# Mutating a minibinder against a Rhodospirillaceae ferritin/DPS domain protein

The target is a ferritin/DPS domain-containing protein from Rhodospirillaceae.

Target sequence: MSKRSNQDVATALGVLLADSYILALKTQNYHWNVVGSDFVQLHQLFGDQYEALSGAVDEVAERIRALGFPAPASFGEFTDRASVKSTAGHPPARDMITALRDDHLTVAKSAYAVIKAAESASDDSSADLATGRVTEHEKAAWMLTALLG

Starting binder sequence: GKSESQKELDELTEKLKKSYEELKEIAKRKGWDIEKLEKAYGKPPEMIEVMVELAEEHYKDPEFMEALEKAPEQVRIRARHVIRKKIRKEKEQ

Here is the predicted structure of the unmutated complex.
Amino acid sequence: MSKRSNQDVATALGVLLADSYILALKTQNYHWNVVGSDFVQLHQLFGDQYEALSGAVDEVAERIRALGFPAPASFGEFTDRASVKSTAGHPPARDMITALRDDHLTVAKSAYAVIKAAESASDDSSADLATGRVTEHEKAAWMLTALLG
Amino acid sequence: GKSESQKELDELTEKLKKSYEELKEIAKRKGWDIEKLEKAYGKPPEMIEVMVELAEEHYKDPEFMEALEKAPEQVRIRARHVIRKKIRKEKEQ
Repeated sequence: MSKRSNQDVATALGVLLADSYILALKTQNYHWNVVGSDFVQLHQLFGDQYEALSGAVDEVAERIRALGFPAPASFGEFTDRASVKSTAGHPPARDMITALRDDHLTVAKSAYAVIKAAESASDDSSADLATGRVTEHEKAAWMLTALLG
Repeated sequence: GKSESQKELDELTEKLKKSYEELKEIAKRKGWDIEKLEKAYGKPPEMIEVMVELAEEHYKDPEFMEALEKAPEQVRIRARHVIRKKIRKEKEQ
């Protein structure tokens, strides 16, 4: 692998990291703040998704470090790099579900960008990690869609 | 009204079903086990997983791989990755 190819992978992983961190916080916000008739299942689902995202953040950051680059680790850096919007508030439950579904699809696109960069770099480990992330984000999006009816 | 993200997901689902039916017909004609294909139909994450598994199993079949190249990128990118890993692992042994 060339240094330029490793840099491209690290850059794509940085976007995925920022997206994952912002989505984790949004999911935790909704886990804390959801109300309504579906409280029990949504509280559990958002909690489970937050836990998964929290683990993914660590894995992605460690992969960036394994490539020899510093991992971004500040709210400013995450906001600047992410495609997922950092938003305040706790809307009604149905809007929470919709927002998280959309965000998971956004993060899946960021994970696909990692796969493409990693394949160009012959970086099987980064591609493997990102393939797992795509799978989990698409599953989450389809699950959240099912809750919308 | 549906959001743009929901429309995108619906379109992906329909493209997946179309590719899935084509790959299933090829598998059936070739006498491959289609039980997983039948079981996963209509469940997009599972459909993607089954298509990727079949690609890993049958990547040397030109007809199957030609049909797979028409699948959504969600399938193609993942299939290419697992095939490359399998070939590399076989060379290491």

All structures and binding changes here come from a computational model that judges predicted interfaces, so nothing is measured.

## Design 1: L9K, K85H

In the starting binder, our first reference, L9 on helix 1 rests against the target's L105, W142 and T145. K85 on helix 5 forms a salt bridge with the target's D128.

The double mutant is predicted to bind less strongly, so the reference stays. The model cannot place it reliably. Lysine probably suits that largely hydrophobic patch poorly, and a shorter, mostly neutral histidine is a weak partner for aspartate. Either could be responsible.

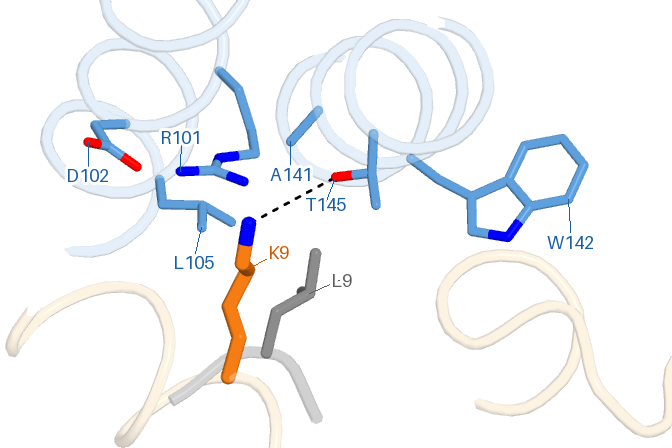
L9K beside target L105, W142 and T145, with the old side chain gray, the new one orange and target residues blue. The close-ups each come from a single predicted structure, whose polar contacts are dashed; the description keeps to bonds found in a majority of the models.

## Design 2: P45D, Q74V

The binder's P45, on helix 3, lies against target K139 and W142. Its Q74, on helix 5, leans on target Y112.

Predicted binding is reduced, and both mutations are dropped. With no dependable pose, we can only infer why. Aspartate puts a charge where a nonpolar ring met tryptophan, while valine has less reach than glutamine and is less comfortable in a helix.

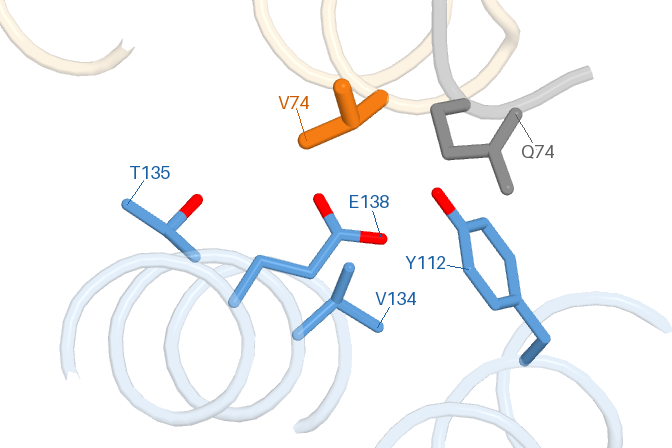
Q74V with target Y112, V134, T135 and E138.

## Design 3: Q6E, Q74M, I77V

On the binder, Q6 hydrogen-bonds to target R101, Q74 touches target Y112, and I77 nestles against target Y112, I115 and K116.

The computed affinity declines, so the reference is unchanged. The binding mode is uncertain. Glutamate near arginine looks reasonable on paper, but it arrives with a methionine that lacks glutamine's amide and a valine that may underfill the space I77 occupied.

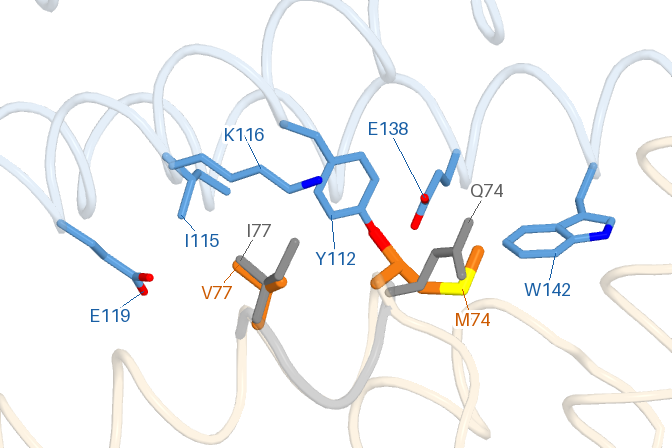
I77V and Q74M near target Y112, I115 and K116.

## Design 4: S5Q, T13Y, H81Y

The binder's S5 hydrogen-bonds to target D102, T13 just grazes target W142, and H81 sits on target A127.

Together these mutations give what is expected to be a tighter binder, which becomes the reference. Q5 still touches D102, without the hydrogen bond, and Y13 lies against W142. Y81 keeps A127, reaches target E119 and hydrogen-bonds to target D128. Elsewhere, binder R84 gains a salt bridge to E119, while binder S3 loses its bond to target R101.

Tyrosine plausibly suits position 81 because its ring covers a small nonpolar side chain while its hydroxyl reaches a carboxylate. The credit still belongs to the three mutations as a set.

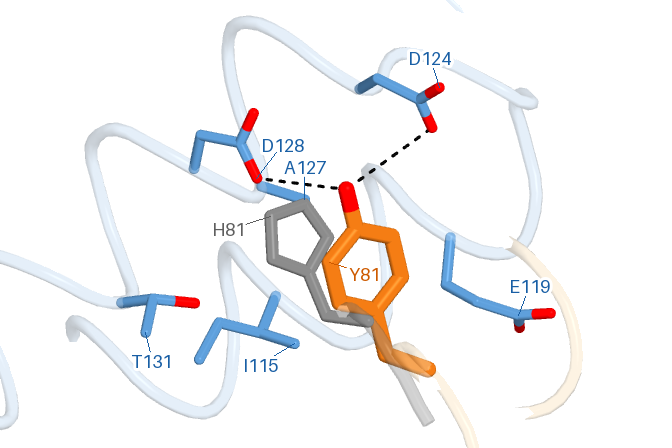
H81Y among target E119, D124, A127 and D128.

## Design 5: Q6Y, I48N, R88Y

The binder's Q6 hydrogen-bonds to target R101, I48 brushes target E138, and R88 forms a salt bridge with target D124.

This variant is predicted to grip the target much less firmly and is set aside. No trustworthy complex emerges. Tyrosine at 88 cannot keep the charge pairing, tyrosine at 6 may crowd R101, and asparagine at 48 could disturb the binder's own packing.

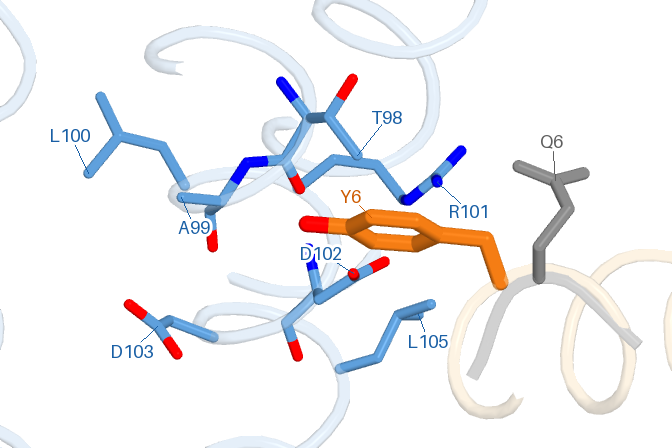
Q6Y near target R101, D102 and L105, with the variant laid onto the earlier design's pose.

## Design 6: D33S, E49L

The binder's D33 sits in a loop with no lasting target contact. E49, on helix 3, only skims target T135 and K139.

The variant probably binds much more strongly, going by the model, and takes over as the reference. S33 stays clear of the target and L49 hardly meets T135, so their own contacts don't explain the gain.

The visible change is at binder R78, which now lies against target V134, hydrogen-bonds to T135 and forms a salt bridge with target E138. Removing the acid at 49 might free R78 to engage E138, though that is a guess and D33S could contribute.

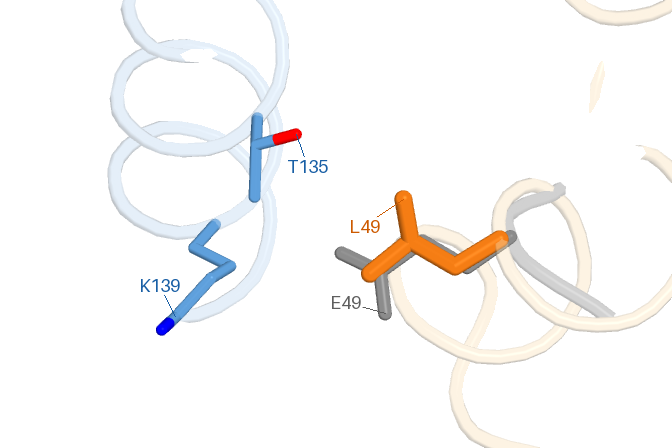
E49L beside target T135 and K139.

## Design 7: Y13T, G42D

In the current reference, the binder's Y13 and its loop residue G42 each make only glancing contact with target W142.

Predicted binding is sharply reduced, so we keep Y13 and G42. T13 still grazes W142, while D42 has no stable contact. Binder L9 gains contact with W142, but binder K43 loses it, and binder K85 slips off target D124. Replacing a flexible glycine may reshape the loop carrying K43, or the tyrosine may have been supporting that region.

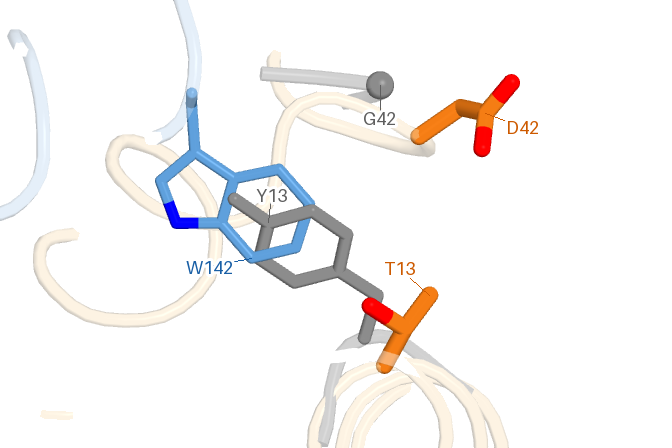
Y13T and G42D around target W142.

## Design 8: R80F, Y81F

The binder's R80 lightly touches target E119. Y81 covers target I115, E119 and A127, and hydrogen-bonds to target D128 and the backbone of target D124.

The modelled affinity declines, and the reference stands. F80 makes no persistent contact. F81 occupies much the same patch as the tyrosine but cannot form its hydrogen bonds, and binder K85 loses its packing against D124. This suggests the hydroxyl matters, although removing a positive charge near E119 may also cost something.

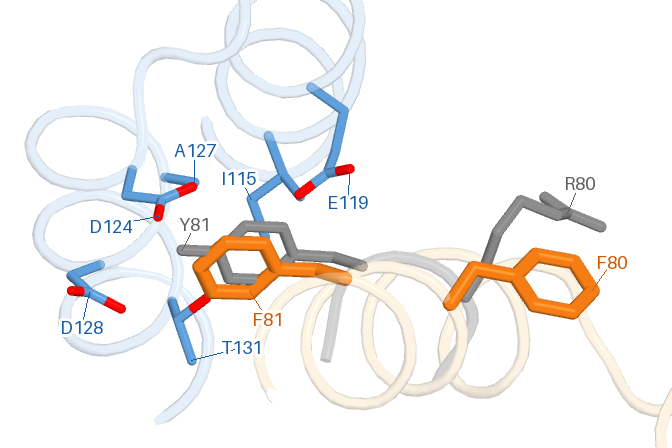
Y81F and R80F near target E119, D124, A127 and D128.

## Design 9: E8Q, K43V, Y81N

The binder's E8 forms a salt bridge with target K109, and K43 lies on target W142. Y81 spans target I115, E119 and A127 while bonding to target D124 and D128.

These mutations likely make a far looser binder, as predicted, so none is kept. The model finds no convincing arrangement. Glutamine gives up the charge at 8, valine shortens the reach toward W142, and asparagine can hydrogen-bond but lacks tyrosine's broad ring.

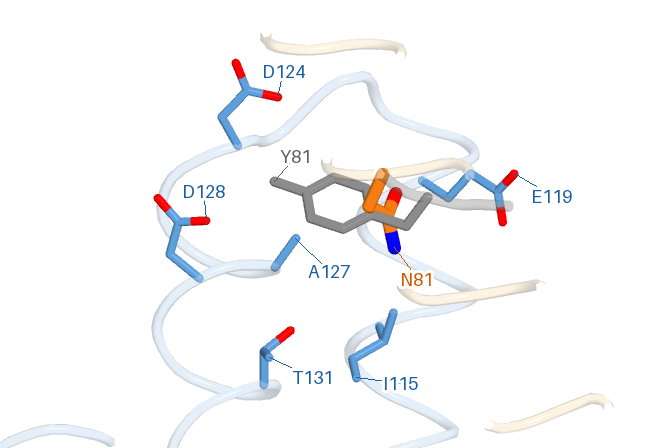
Y81N with target I115, E119, A127 and D128.

## Design 10: K43W, I77W, R78H

The binder's K43 contacts target W142, and I77 fits against target Y112, I115 and K116. R78 packs against target Y112 and V134 and makes polar contacts with target T135 and E138.

The result is expected to hold the target far less firmly, and we stay with the reference. Its placement is unresolved. Tryptophan may be too bulky at 43 or 77, and histidine offers neither arginine's reach nor its dependable charge.

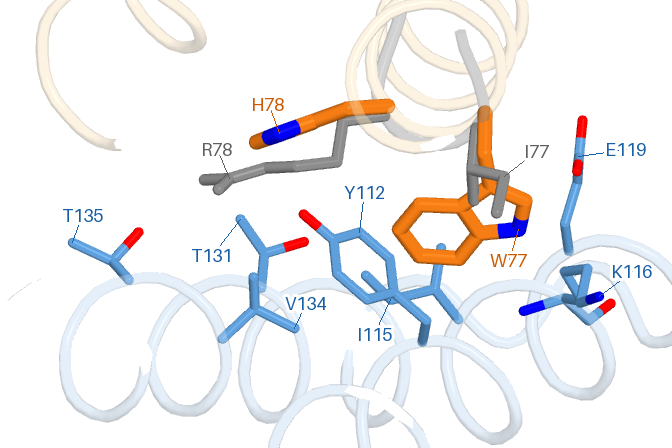
R78H and I77W near target Y112, I115, V134 and T135, with the variant overlaid on the earlier design's pose.

## Design 11: Q5A, I77V, R78K

The binder's Q5 rests on target D102, and I77 meets target Y112, I115 and K116. R78 links target Y112, V134, T135 and E138.

The variant is predicted to bind much less strongly and is discarded. There is no reliable structure to inspect. Alanine and valine both remove contact surface. Lysine keeps the charge but lacks arginine's flat guanidinium group, which may be needed to engage T135 and E138 together.

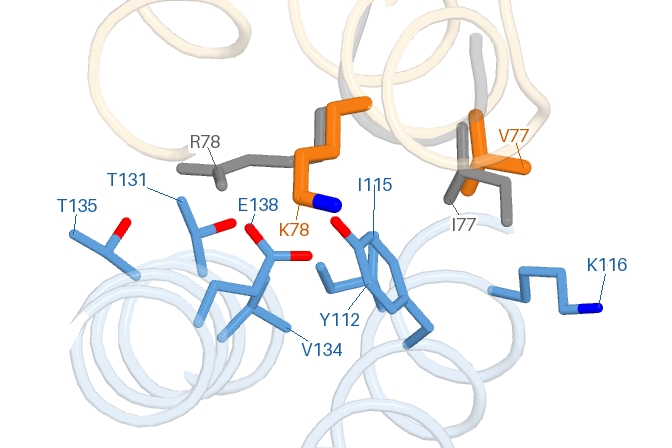
R78K and I77V beside target Y112, I115, T135 and E138, superposed on the earlier design's pose.

## Design 12: E8Q, K43Y, I48L

The binder's E8 pairs with target K109, K43 lies on target W142, and I48 sits at the fringe of target E138.

Computed binding is greatly reduced, leaving the reference in place. Y43 still packs against W142 and L48 brushes target Y112 and E138, but Q8 no longer holds K109. Binder R78 also loses its salt bridge to E138, and binder Q74 its backbone hydrogen bond to Y112. The lost charge pairs are a plausible cause, with the reshaped side chain at 48 perhaps nudging R78.

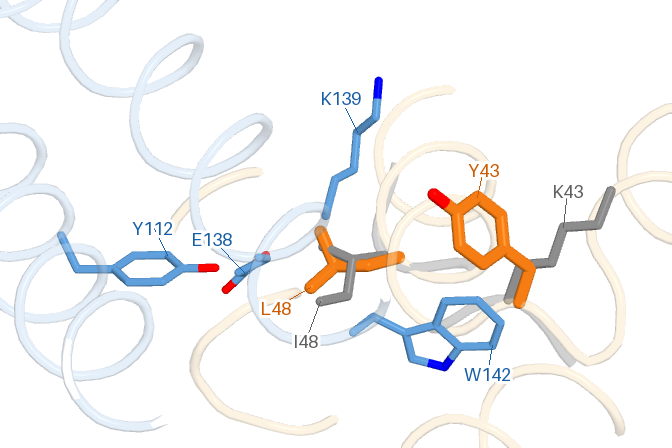
K43Y and I48L near target Y112, E138, K139 and W142.

## Design 13: S3T, Y41E

The binder's S3 and Y41 are both loop residues, and neither has a consistent target contact in the reference.

The predicted affinity improves, and this becomes the new reference. T3 packs against target D102 and hydrogen-bonds to it, while E41 stays off the target. Nearby, binder Q5 gains a hydrogen bond to target T106, and binder Q6 settles against target R101. Threonine keeps serine's hydroxyl and adds a methyl group, which may steady the start of helix 1. An indirect effect of Y41E remains possible.

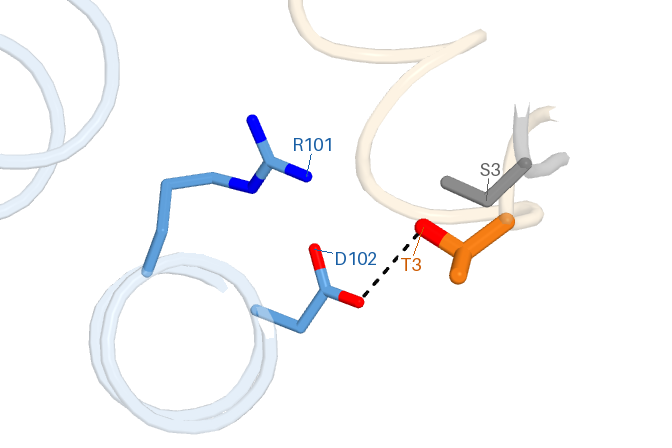
S3T next to target R101 and D102.

## Design 14: Q5M, Q74F, R78K

The binder's Q5 now touches target D102 and L105 and hydrogen-bonds to target T106. Q74 meets target Y112 through packing and a backbone hydrogen bond. R78 contacts target Y112, V134, T135 and E138.

The model points to a much looser binder, so these mutations are not carried forward. The pose is too uncertain to read. Methionine cannot replace glutamine's bond to T106, phenylalanine may crowd Y112, and lysine may again be an incomplete substitute for arginine.

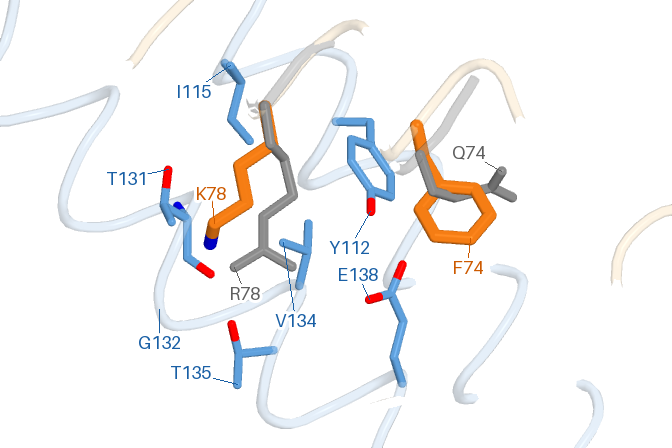
R78K and Q74F near target Y112, V134, T135 and E138, shown on the earlier design's pose.

## Design 15: Q5H, R78L

The binder's Q5 contacts target D102, L105 and T106. R78 lies on target Y112 and V134, with its polar end at target T135 and E138.

This pair yields a binder predicted to grip much less firmly, and the reference holds. H5 keeps D102 and the T106 hydrogen bond but loses L105, and binder T3 lets go of D102. L78 touches Y112 and target T131, with no way to bond to T135 or E138. Losing those polar contacts fits the other results at 78, although the loosening around T3 may share the blame.

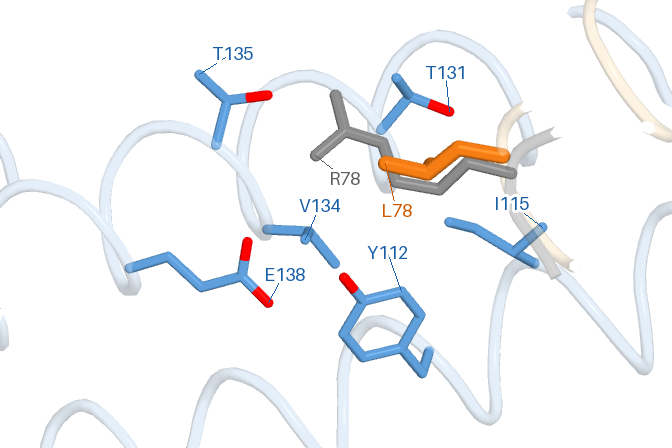
L78 from the R78L mutation, with target Y112, T131, T135 and E138.

## What this target wants from a binder

The best overall is design 13, predicted to bind far better than the start. It carries S3T, S5Q, T13Y, D33S, Y41E, E49L and H81Y.

Final binder sequence: GKTEQQKELDELYEKLKKSYEELKEIAKRKGWSIEKLEKAEGKPPEMILVMVELAEEHYKDPEFMEALEKAPEQVRIRARYVIRKKIRKEKEQ

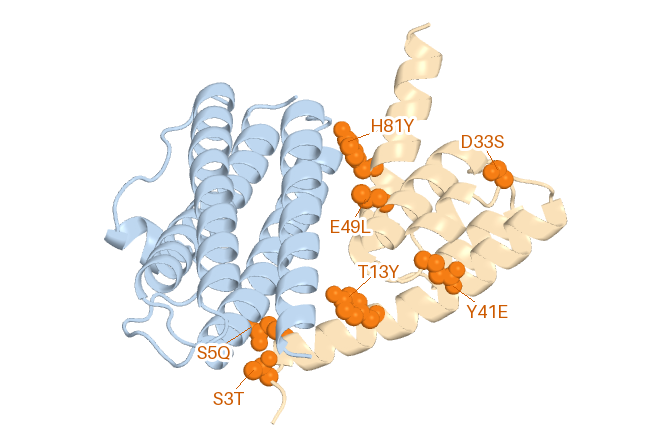
The whole final complex, with the target pale blue, the binder pale orange and side chains that differ from the start as orange spheres.

Mutations always came in groups, so these preferences are inferences. On binder helix 5, the predictions favor a medium-sized hydrophobic I77 and an unbulky, polar Q74 against target Y112. They favor arginine at 78 for target T135 and E138, and tyrosine at 81 to cover target A127 and bond to D124 and D128. Binder R84, K85 and R88 supply positive charge for the target's acidic E119, D128 and D124, while binder E73 pairs with target K116.

At the binder's N-terminal end, they favor hydrogen-bonding T3 and Q5 for target D102 and T106, acidic E8 for target K109, and hydrophobic L9 against target L105. Binder K43, P44 and P45 cover target W142. Leucine at 49 with serine at 33 is also favored, despite little direct contact.

The predictions argue against removing salt bridges, putting charge on the nonpolar contacts at binder positions 9 and 45, resizing I77, or replacing R78 or Y81. Even the conservative swaps I77V, R78K and Y81F appear only in designs predicted to bind more weakly.